# Recognition of a DUF1905 domain by a helical minibinder

An arginine stood on one helix of the target with a glutamate about a turn away on either side, so that a short stretch of surface offered both signs of charge. The target was a DUF1905 domain-containing protein from the Terrabacteria group, and its partner an 82-residue minibinder. Every structure and every effect on binding described here was computed, and none was measured.

Target sequence: MPSFTTELLQRGNNVGIVIPDAVLIELGGKRVPVIVTINGEYSYRNTTAVMGGLNLVGLSAAHRAASGFAGGDIVEVTIYRDDAPREVKVPEALSRLLAEDPGATAAWEKLPYSQRKEHARSIEEAKSEDTRARRVHKTLVLLRADS

Starting binder sequence: SEEVFVVRDEDDIIEALMEMIRLLEEGKEEEARELFNSVYESLSPEMRRLLLRRLKEEAEEDDDFGWFLQKLIEAVEAREAQ

Folding the sequences together gives this model.
Amino acid sequence: MPSFTTELLQRGNNVGIVIPDAVLIELGGKRVPVIVTINGEYSYRNTTAVMGGLNLVGLSAAHRAASGFAGGDIVEVTIYRDDAPREVKVPEALSRLLAEDPGATAAWEKLPYSQRKEHARSIEEAKSEDTRARRVHKTLVLLRADS
Amino acid sequence: SEEVFVVRDEDDIIEALMEMIRLLEEGKEEEARELFNSVYESLSPEMRRLLLRRLKEEAEEDDDFGWFLQKLIEAVEAREAQ
Repeated sequence: MPSFTTELLQRGNNVGIVIPDAVLIELGGKRVPVIVTINGEYSYRNTTAVMGGLNLVGLSAAHRAASGFAGGDIVEVTIYRDDAPREVKVPEALSRLLAEDPGATAAWEKLPYSQRKEHARSIEEAKSEDTRARRVHKTLVLLRADS
Repeated sequence: SEEVFVVRDEDDIIEALMEMIRLLEEGKEEEARELFNSVYESLSPEMRRLLLRRLKEEAEEDDDFGWFLQKLIEAVEAREAQ
């Protein structure tokens, strides 16, 4: 498995890993779902991106807290293609309605991970039940139009 | 082009963010940037602060598009500092 040594790049509140061109060639694309392992100690899933001419993969605040790694750390990174689908915890309010609607469930499963994540997060973040119900309804309308 | 988003509250900000994410999923980074700029320029100062707060929260996840979002934040904060 290819590995490389790098400094974790910090930009504002974000930390990322710049992917060398040779590793990117082995991954076979510029937006590739990957498993990232740091120092052989901490592994996580993410998707690579191209940003301002840099090929990057992020290391979120949650992953930094769990691993103890920080921007500026010199680390050894192993990275390879992850073909397994990433899961999103479906909010209960949406899950109950999906259970009753096979077409919407199928459409939900076809949504890209990042879209599933944003819908789920917006529903979980709702501060009132009226707002949560409205966001669930908007999600269902979109899913039913797409079935 | 026709107005896509009228931003009145946090729900409208969330909808704009979801459309940006949809464009990014389709590999349309320049269109996502254009949408952000159009929305941002149309907002009152109070709504701009809400949008930036939301973007910073999303970028902290450091998910698929966190670096794109962080670049947008940096660009507008540089303009506001002038």

Each design was made from the best design so far and compared with it. Replaced residues always belonged to the binder.

## The binder's first and fourth helices

The first design changed Asp11 to Glu and Met18 to Ser, both in helix 1, and was disfavored by the calculation. One replacement lengthened an acid and the other shrank a hydrophobic side chain. Neither this design nor the starting binder could be placed reliably on the target, so no contact explained the difference.

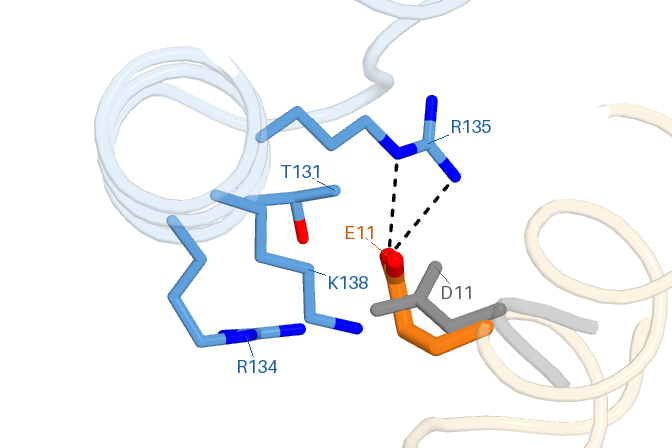
Asp11 to Glu near target Thr131, Arg134, Arg135 and Lys138, with the old side chain gray, the new one orange and target residues blue. Here and below, any dashes link polar atoms that lie close in one sampled model; a bond that most other predictions lack is treated as absent in the text.

Replacing Glu15 with Arg in helix 1 and Glu74 with Trp in helix 4 gave a poorer predicted binder. The pair made the binder less negative, but its placement remained too uncertain to assign a cause.

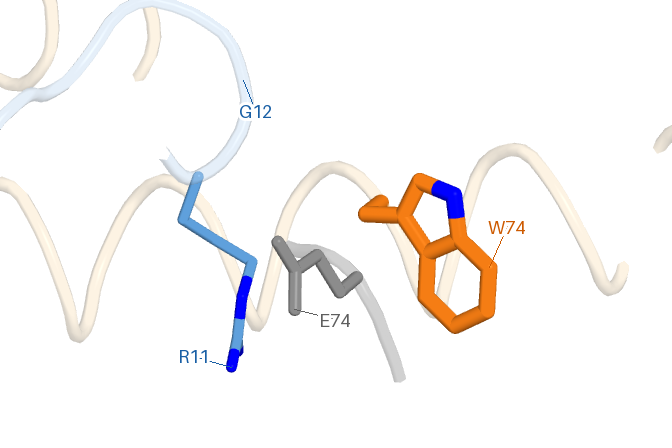
Glu74 to Trp near target Arg11 and Gly12.

With Phe65 to Val, in the loop before helix 4, and Trp67 to Gln, within that helix, predicted affinity decreased. Two aromatic rings were gone, and again there was no dependable model of the complex. The starting sequence remained the best design so far.

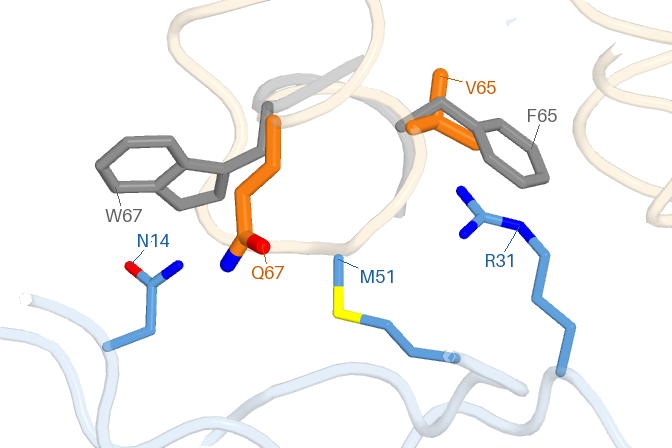
Trp67 to Gln and Phe65 to Val near target Asn14, Arg31 and Met51, with the old binder laid onto the new pose.

## Helix 3 and the adjoining loop

Glu57 to Met and Glu58 to Ser, neighbors in helix 3, brought a predicted gain and were carried forward. The binder now took up a defined position, with Met57 grazing target Glu125 and Ser58 hydrogen-bonded to target Arg121, the arginine between the two glutamates. Removing two acids may have eased repulsion from those glutamates, although the share of each replacement was unknown.

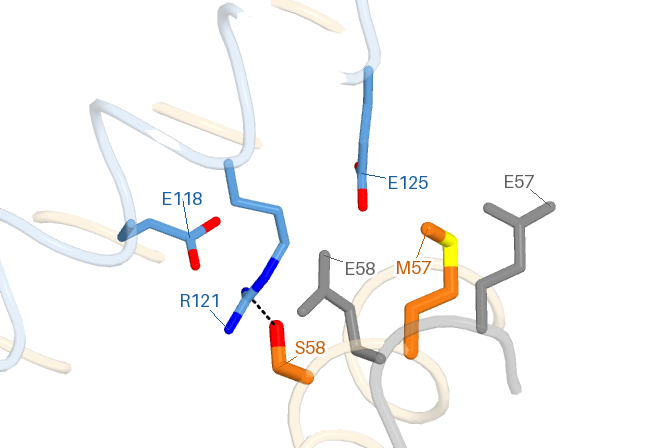
Glu58 to Ser and Glu57 to Met beside target Glu118, Arg121 and Glu125.

Changing Asp63 to Gln in the following loop led to a predicted loss. Asp63 had only brushed target Asn46, yet with Gln the placement became uncertain again. So light a contact hardly explained this; the acid may have shaped the loop or complemented basic target residues nearby. Asp63 was retained.

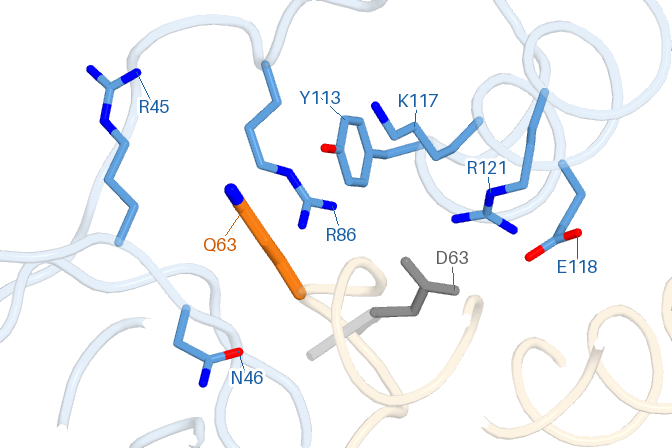
Asp63 to Gln near target Arg45, Asn46, Arg86, Tyr113, Lys117, Glu118 and Arg121.

## Around the target's Ser114 and Asn14

The design with Glu25 to Asp, in helix 1, was predicted to bind better and became the best design so far. Glu25 had rested against target Pro112 and Ser114, with a hydrogen bond to the serine. Asp25 kept that bond and the proline contact, and added a salt bridge to target Arg31 and a hydrogen bond to target Gln115. The shorter acid apparently fitted this polar corner more closely. Elsewhere, binder Ile21 reached target Gln115, while binder Asp11 lost its salt bridge to target Lys138.

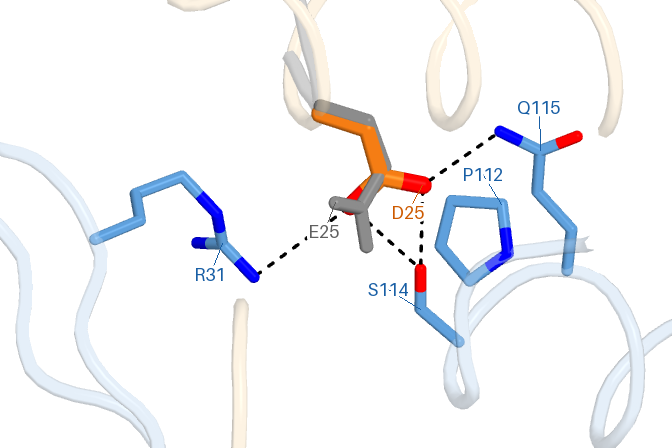
Glu25 to Asp beside target Arg31, Pro112, Ser114 and Gln115, with the old binder laid onto the new pose.

Predicted affinity increased with Ile21 to Leu in helix 1 and Gln70 to Asn in helix 4, and both were kept. Ile21 had lain against target Ser114 and Gln115, whereas Leu21 met target Glu118. Gln70 had touched target Asn13 and Asn14; the shorter Asn70 stayed against Asn14 and formed a hydrogen bond with it.

The surroundings shifted as well. The binder's Asp11 regained target Lys138, its Met18 backbone bonded to target Gln115, and its Glu74 bonded to the backbone of target Asn13. In exchange, binder Asp25 lost its bond to Gln115 and binder Trp67 left target Leu9. The benefit may have come from this overall reseating.

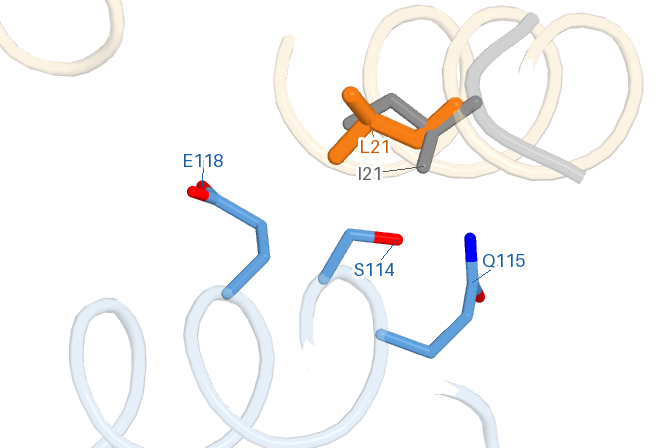
Ile21 to Leu beside target Ser114, Gln115 and Glu118.

Asp64 to Gln in the loop, together with Trp67 to His, was strongly disfavored by the calculation. Asp64 had made a hydrogen bond to target Thr47 and a salt bridge to target Arg86, whereas neutral Gln64 merely leaned on Thr47. Trp67 had spread across target Arg11, Asn14, Val15, Gly16, Met51 and Leu56, with a backbone hydrogen bond to Asn14. The smaller, more polar His67 touched target Gly58 but lost Arg11, Val15, Gly16 and the backbone bond. Either loss could have been costly, and a new salt bridge from binder Glu61 to target Lys117 did not compensate.

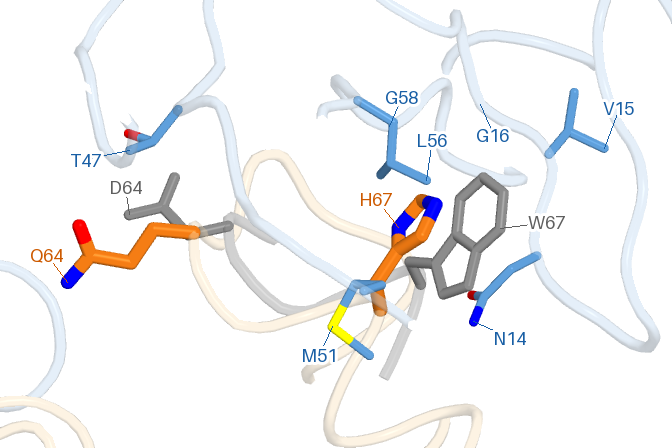
Trp67 to His and Asp64 to Gln beside target Asn14, Val15, Gly16, Thr47, Met51, Leu56 and Gly58.

## The charged face around the target's Arg121

A design combining Arg54 to Leu in helix 3 with Asp62 to Leu in the loop was a much poorer predicted binder. Arg54 had formed salt bridges with target Glu118 and Glu125, while Asp62 had lightly touched target Arg45, Asn46, His63 and Lys117. The new design had no reliable placement. Leucine at position 54 could pair with none of the surrounding charges, a plausible cause, though the loop replacement may also have contributed.

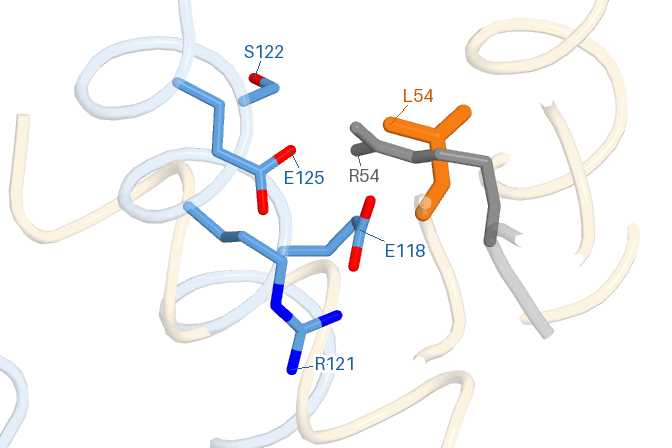
Arg54 to Leu near target Glu118, Arg121, Ser122 and Glu125, with the variant laid onto the earlier design's pose.

Arg54 to Glu, made alongside Phe65 to His, was favored by the calculation, and the pair was adopted. Reversing the charge switched partners: Glu54 formed salt bridges with target Arg121 and Arg135 in place of the two glutamates. Phe65 had pressed against target Arg31, while His65 only skimmed Arg31 and Ser114. Binder Met57 settled onto target Glu125, but binder Ser58 lost its bond to Arg121, and binder Asp11 its salt bridges to Arg135 and Lys138. The arginines may have been the better partners for position 54, though that replacement was not tested alone.

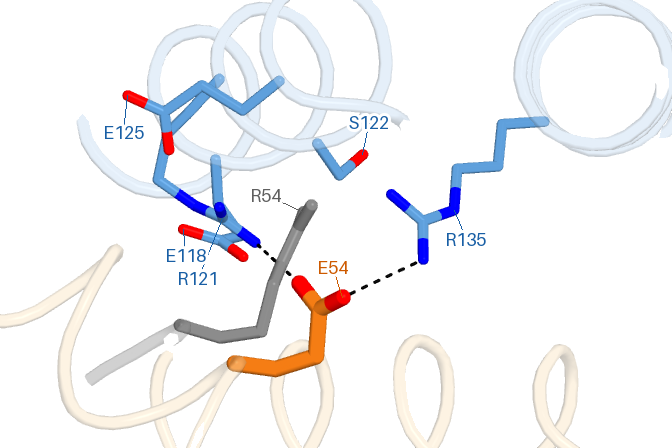
Arg54 to Glu beside target Glu118, Arg121, Ser122, Glu125 and Arg135.

Met18 to Leu in helix 1 and Asp62 to Val in the loop produced a better predicted binder, now the best design so far. Leu18 reproduced the methionine's contacts, lying against target Gln115, Glu118 and His119 with a backbone hydrogen bond to Gln115. Asp62 had scarcely reached target Lys117, but Val62 nestled against Ser114, Lys117 and Glu118. Charged residues have hydrocarbon stems, which a compact nonpolar group can cover without bringing an acid close to a glutamate. Binder Met57 and Glu61 also closed onto target Arg121, and Glu61 traded a backbone hydrogen bond with Lys117 for a salt bridge.

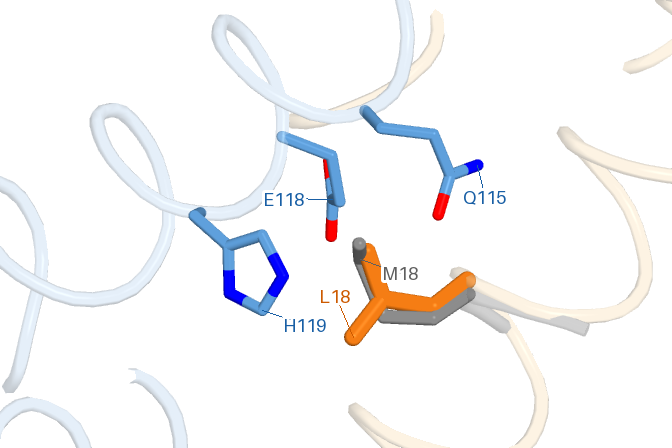
Met18 to Leu beside target Gln115, Glu118 and His119.

When Leu18 alone was changed to Gly, predicted affinity fell sharply. The backbone bond to target Gln115 survived, but the packing against Gln115, Glu118 and His119 vanished. This suggested that the side chain itself mattered, in line with the earlier design containing Ser18. Glycine's flexibility may also have weakened the helix.

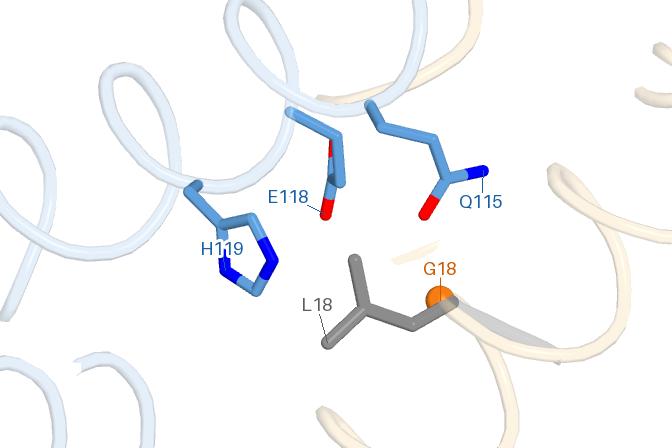
Leu18 to Gly beside target Gln115, Glu118 and His119.

Leu24 to Tyr in helix 1, paired with Glu54 to Lys, caused a large predicted loss. Tyr24 lay against target Arg31, which the leucine had only grazed. Lys54 formed a salt bridge with target Glu125 but gave up those to Arg121 and Arg135, and binder Glu10 came close to the like-charged Glu125. The result was consistent with a preference for an acid at position 54, although the bulky tyrosine could not be excluded as a cause.

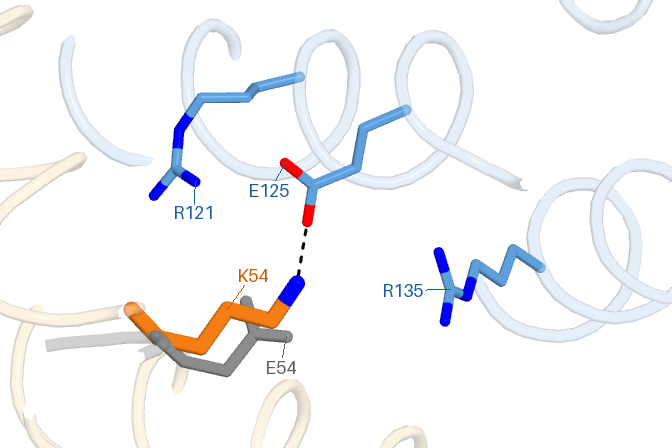
Glu54 to Lys beside target Arg121, Glu125 and Arg135.

## The acidic rim of the binder

The design carrying Glu15 to Trp in helix 1 and Glu60 to Trp in helix 3 was predicted to bind far worse. Trp15 exchanged a salt bridge with target Lys138 for packing against His119, Lys138 and Leu142. Trp60 exchanged a hydrogen bond to the backbone of target Ala62 for packing against Ala61, Ala62 and Ala65. The salt bridges from binder Glu54 to target Arg135 and from binder Glu61 to target Lys117 also broke, though binder Asp11 recovered one with Lys138. The added bulk apparently did not repay the polar interactions it displaced.

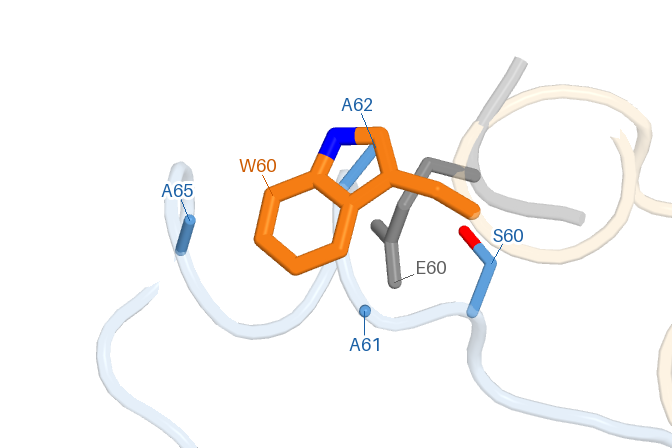
Glu60 to Trp beside target Ser60, Ala61, Ala62 and Ala65.

Shortening Glu61 to Asp in helix 3 decreased predicted affinity. Asp61 kept the salt bridge to target Lys117 and the contact with Arg121, and even escaped the nearby negative charge of Glu125, so its own contacts did not explain the result. However, binder Val62 lost touch with target Glu118, and binder Asp64 no longer packed against target Asn46 and Thr47. The shorter side chain may have unsettled the adjoining loop.

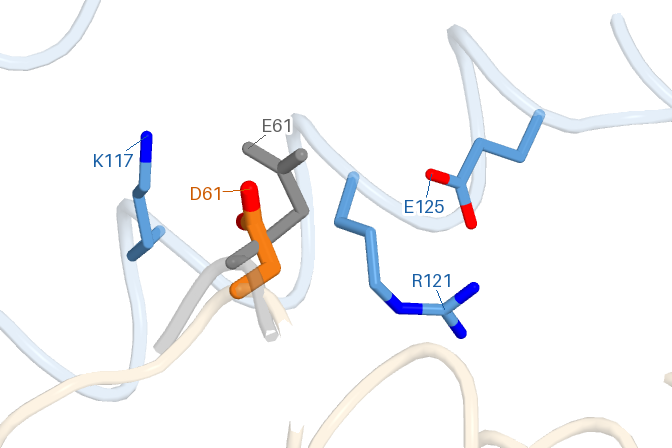
Glu61 to Asp beside target Lys117, Arg121 and Glu125.

Asp64 to His was disfavored by the calculation. The histidine touched target Thr47, Tyr113 and Ser114 and made a backbone hydrogen bond to Asn46, but lacked the aspartate's hydrogen bond to Thr47 and salt bridge to Arg86. The same bonds had gone with Gln64, which pointed to a need for the carboxylate.

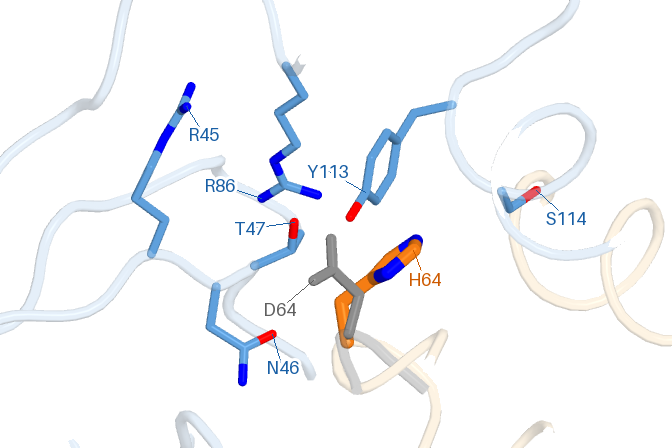
Asp64 to His beside target Arg45, Asn46, Thr47, Arg86, Tyr113 and Ser114.

## The assembled interface

The best design overall was the one that introduced Leu18 and Val62. It also carried Leu21, Asp25, Glu54, Met57, Ser58, His65 and Asn70 from earlier designs. It was predicted to bind far better than the starting sequence, through a confidently modelled interface.

Final binder sequence: SEEVFVVRDEDDIIEALLEMLRLLDEGKEEEARELFNSVYESLSPEMRRLLLRELKMSAEEVDDHGWFLNKLIEAVEAREAQ

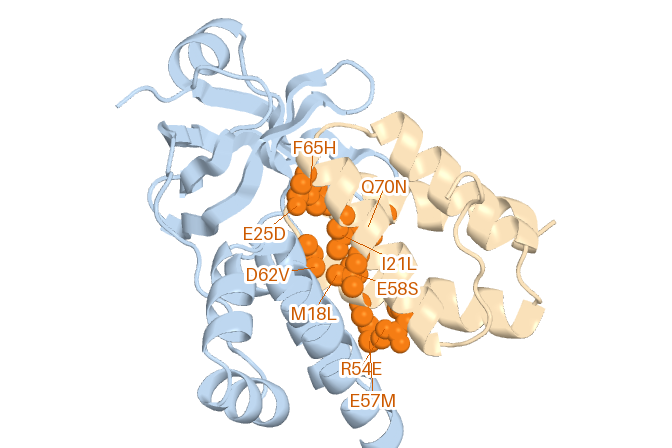
The final complex, with the target pale blue, the binder pale orange and side chains that differ from the start as orange spheres.

The predictions favored nonpolar side chains against the target helix running from Ser114 to Glu125. Binder Leu18 had the clearest support, with Leu21, Met57 and Val62 packing nearby. On the target's strands, binder Trp67 covered the patch around Val15, Met51 and Leu56, while Asn70 and Glu74 bonded to target Asn14 and Asn13.

Around this packing, the calculation favored acids facing the target's basic residues: binder Glu54 at Arg121 and Arg135, Glu61 at Lys117, and Asp64 at Arg86. Binder Asp11, Glu15 and Glu29 paired with target Arg134, Lys138 and Arg31, respectively. Length mattered too, with Asp preferred at position 25, where it finally bonded to target Ser114, and Glu preferred at position 61.

On single replacements, the predictions argued against stripping the side chain from position 18, shortening Glu61, or giving up the acids at 63 and 64. Less directly, through paired replacements, they argued against a smaller residue at 67, Leu or Lys at 54, tryptophans at 15 and 60, and acids at 57 and 58 near the target's glutamates.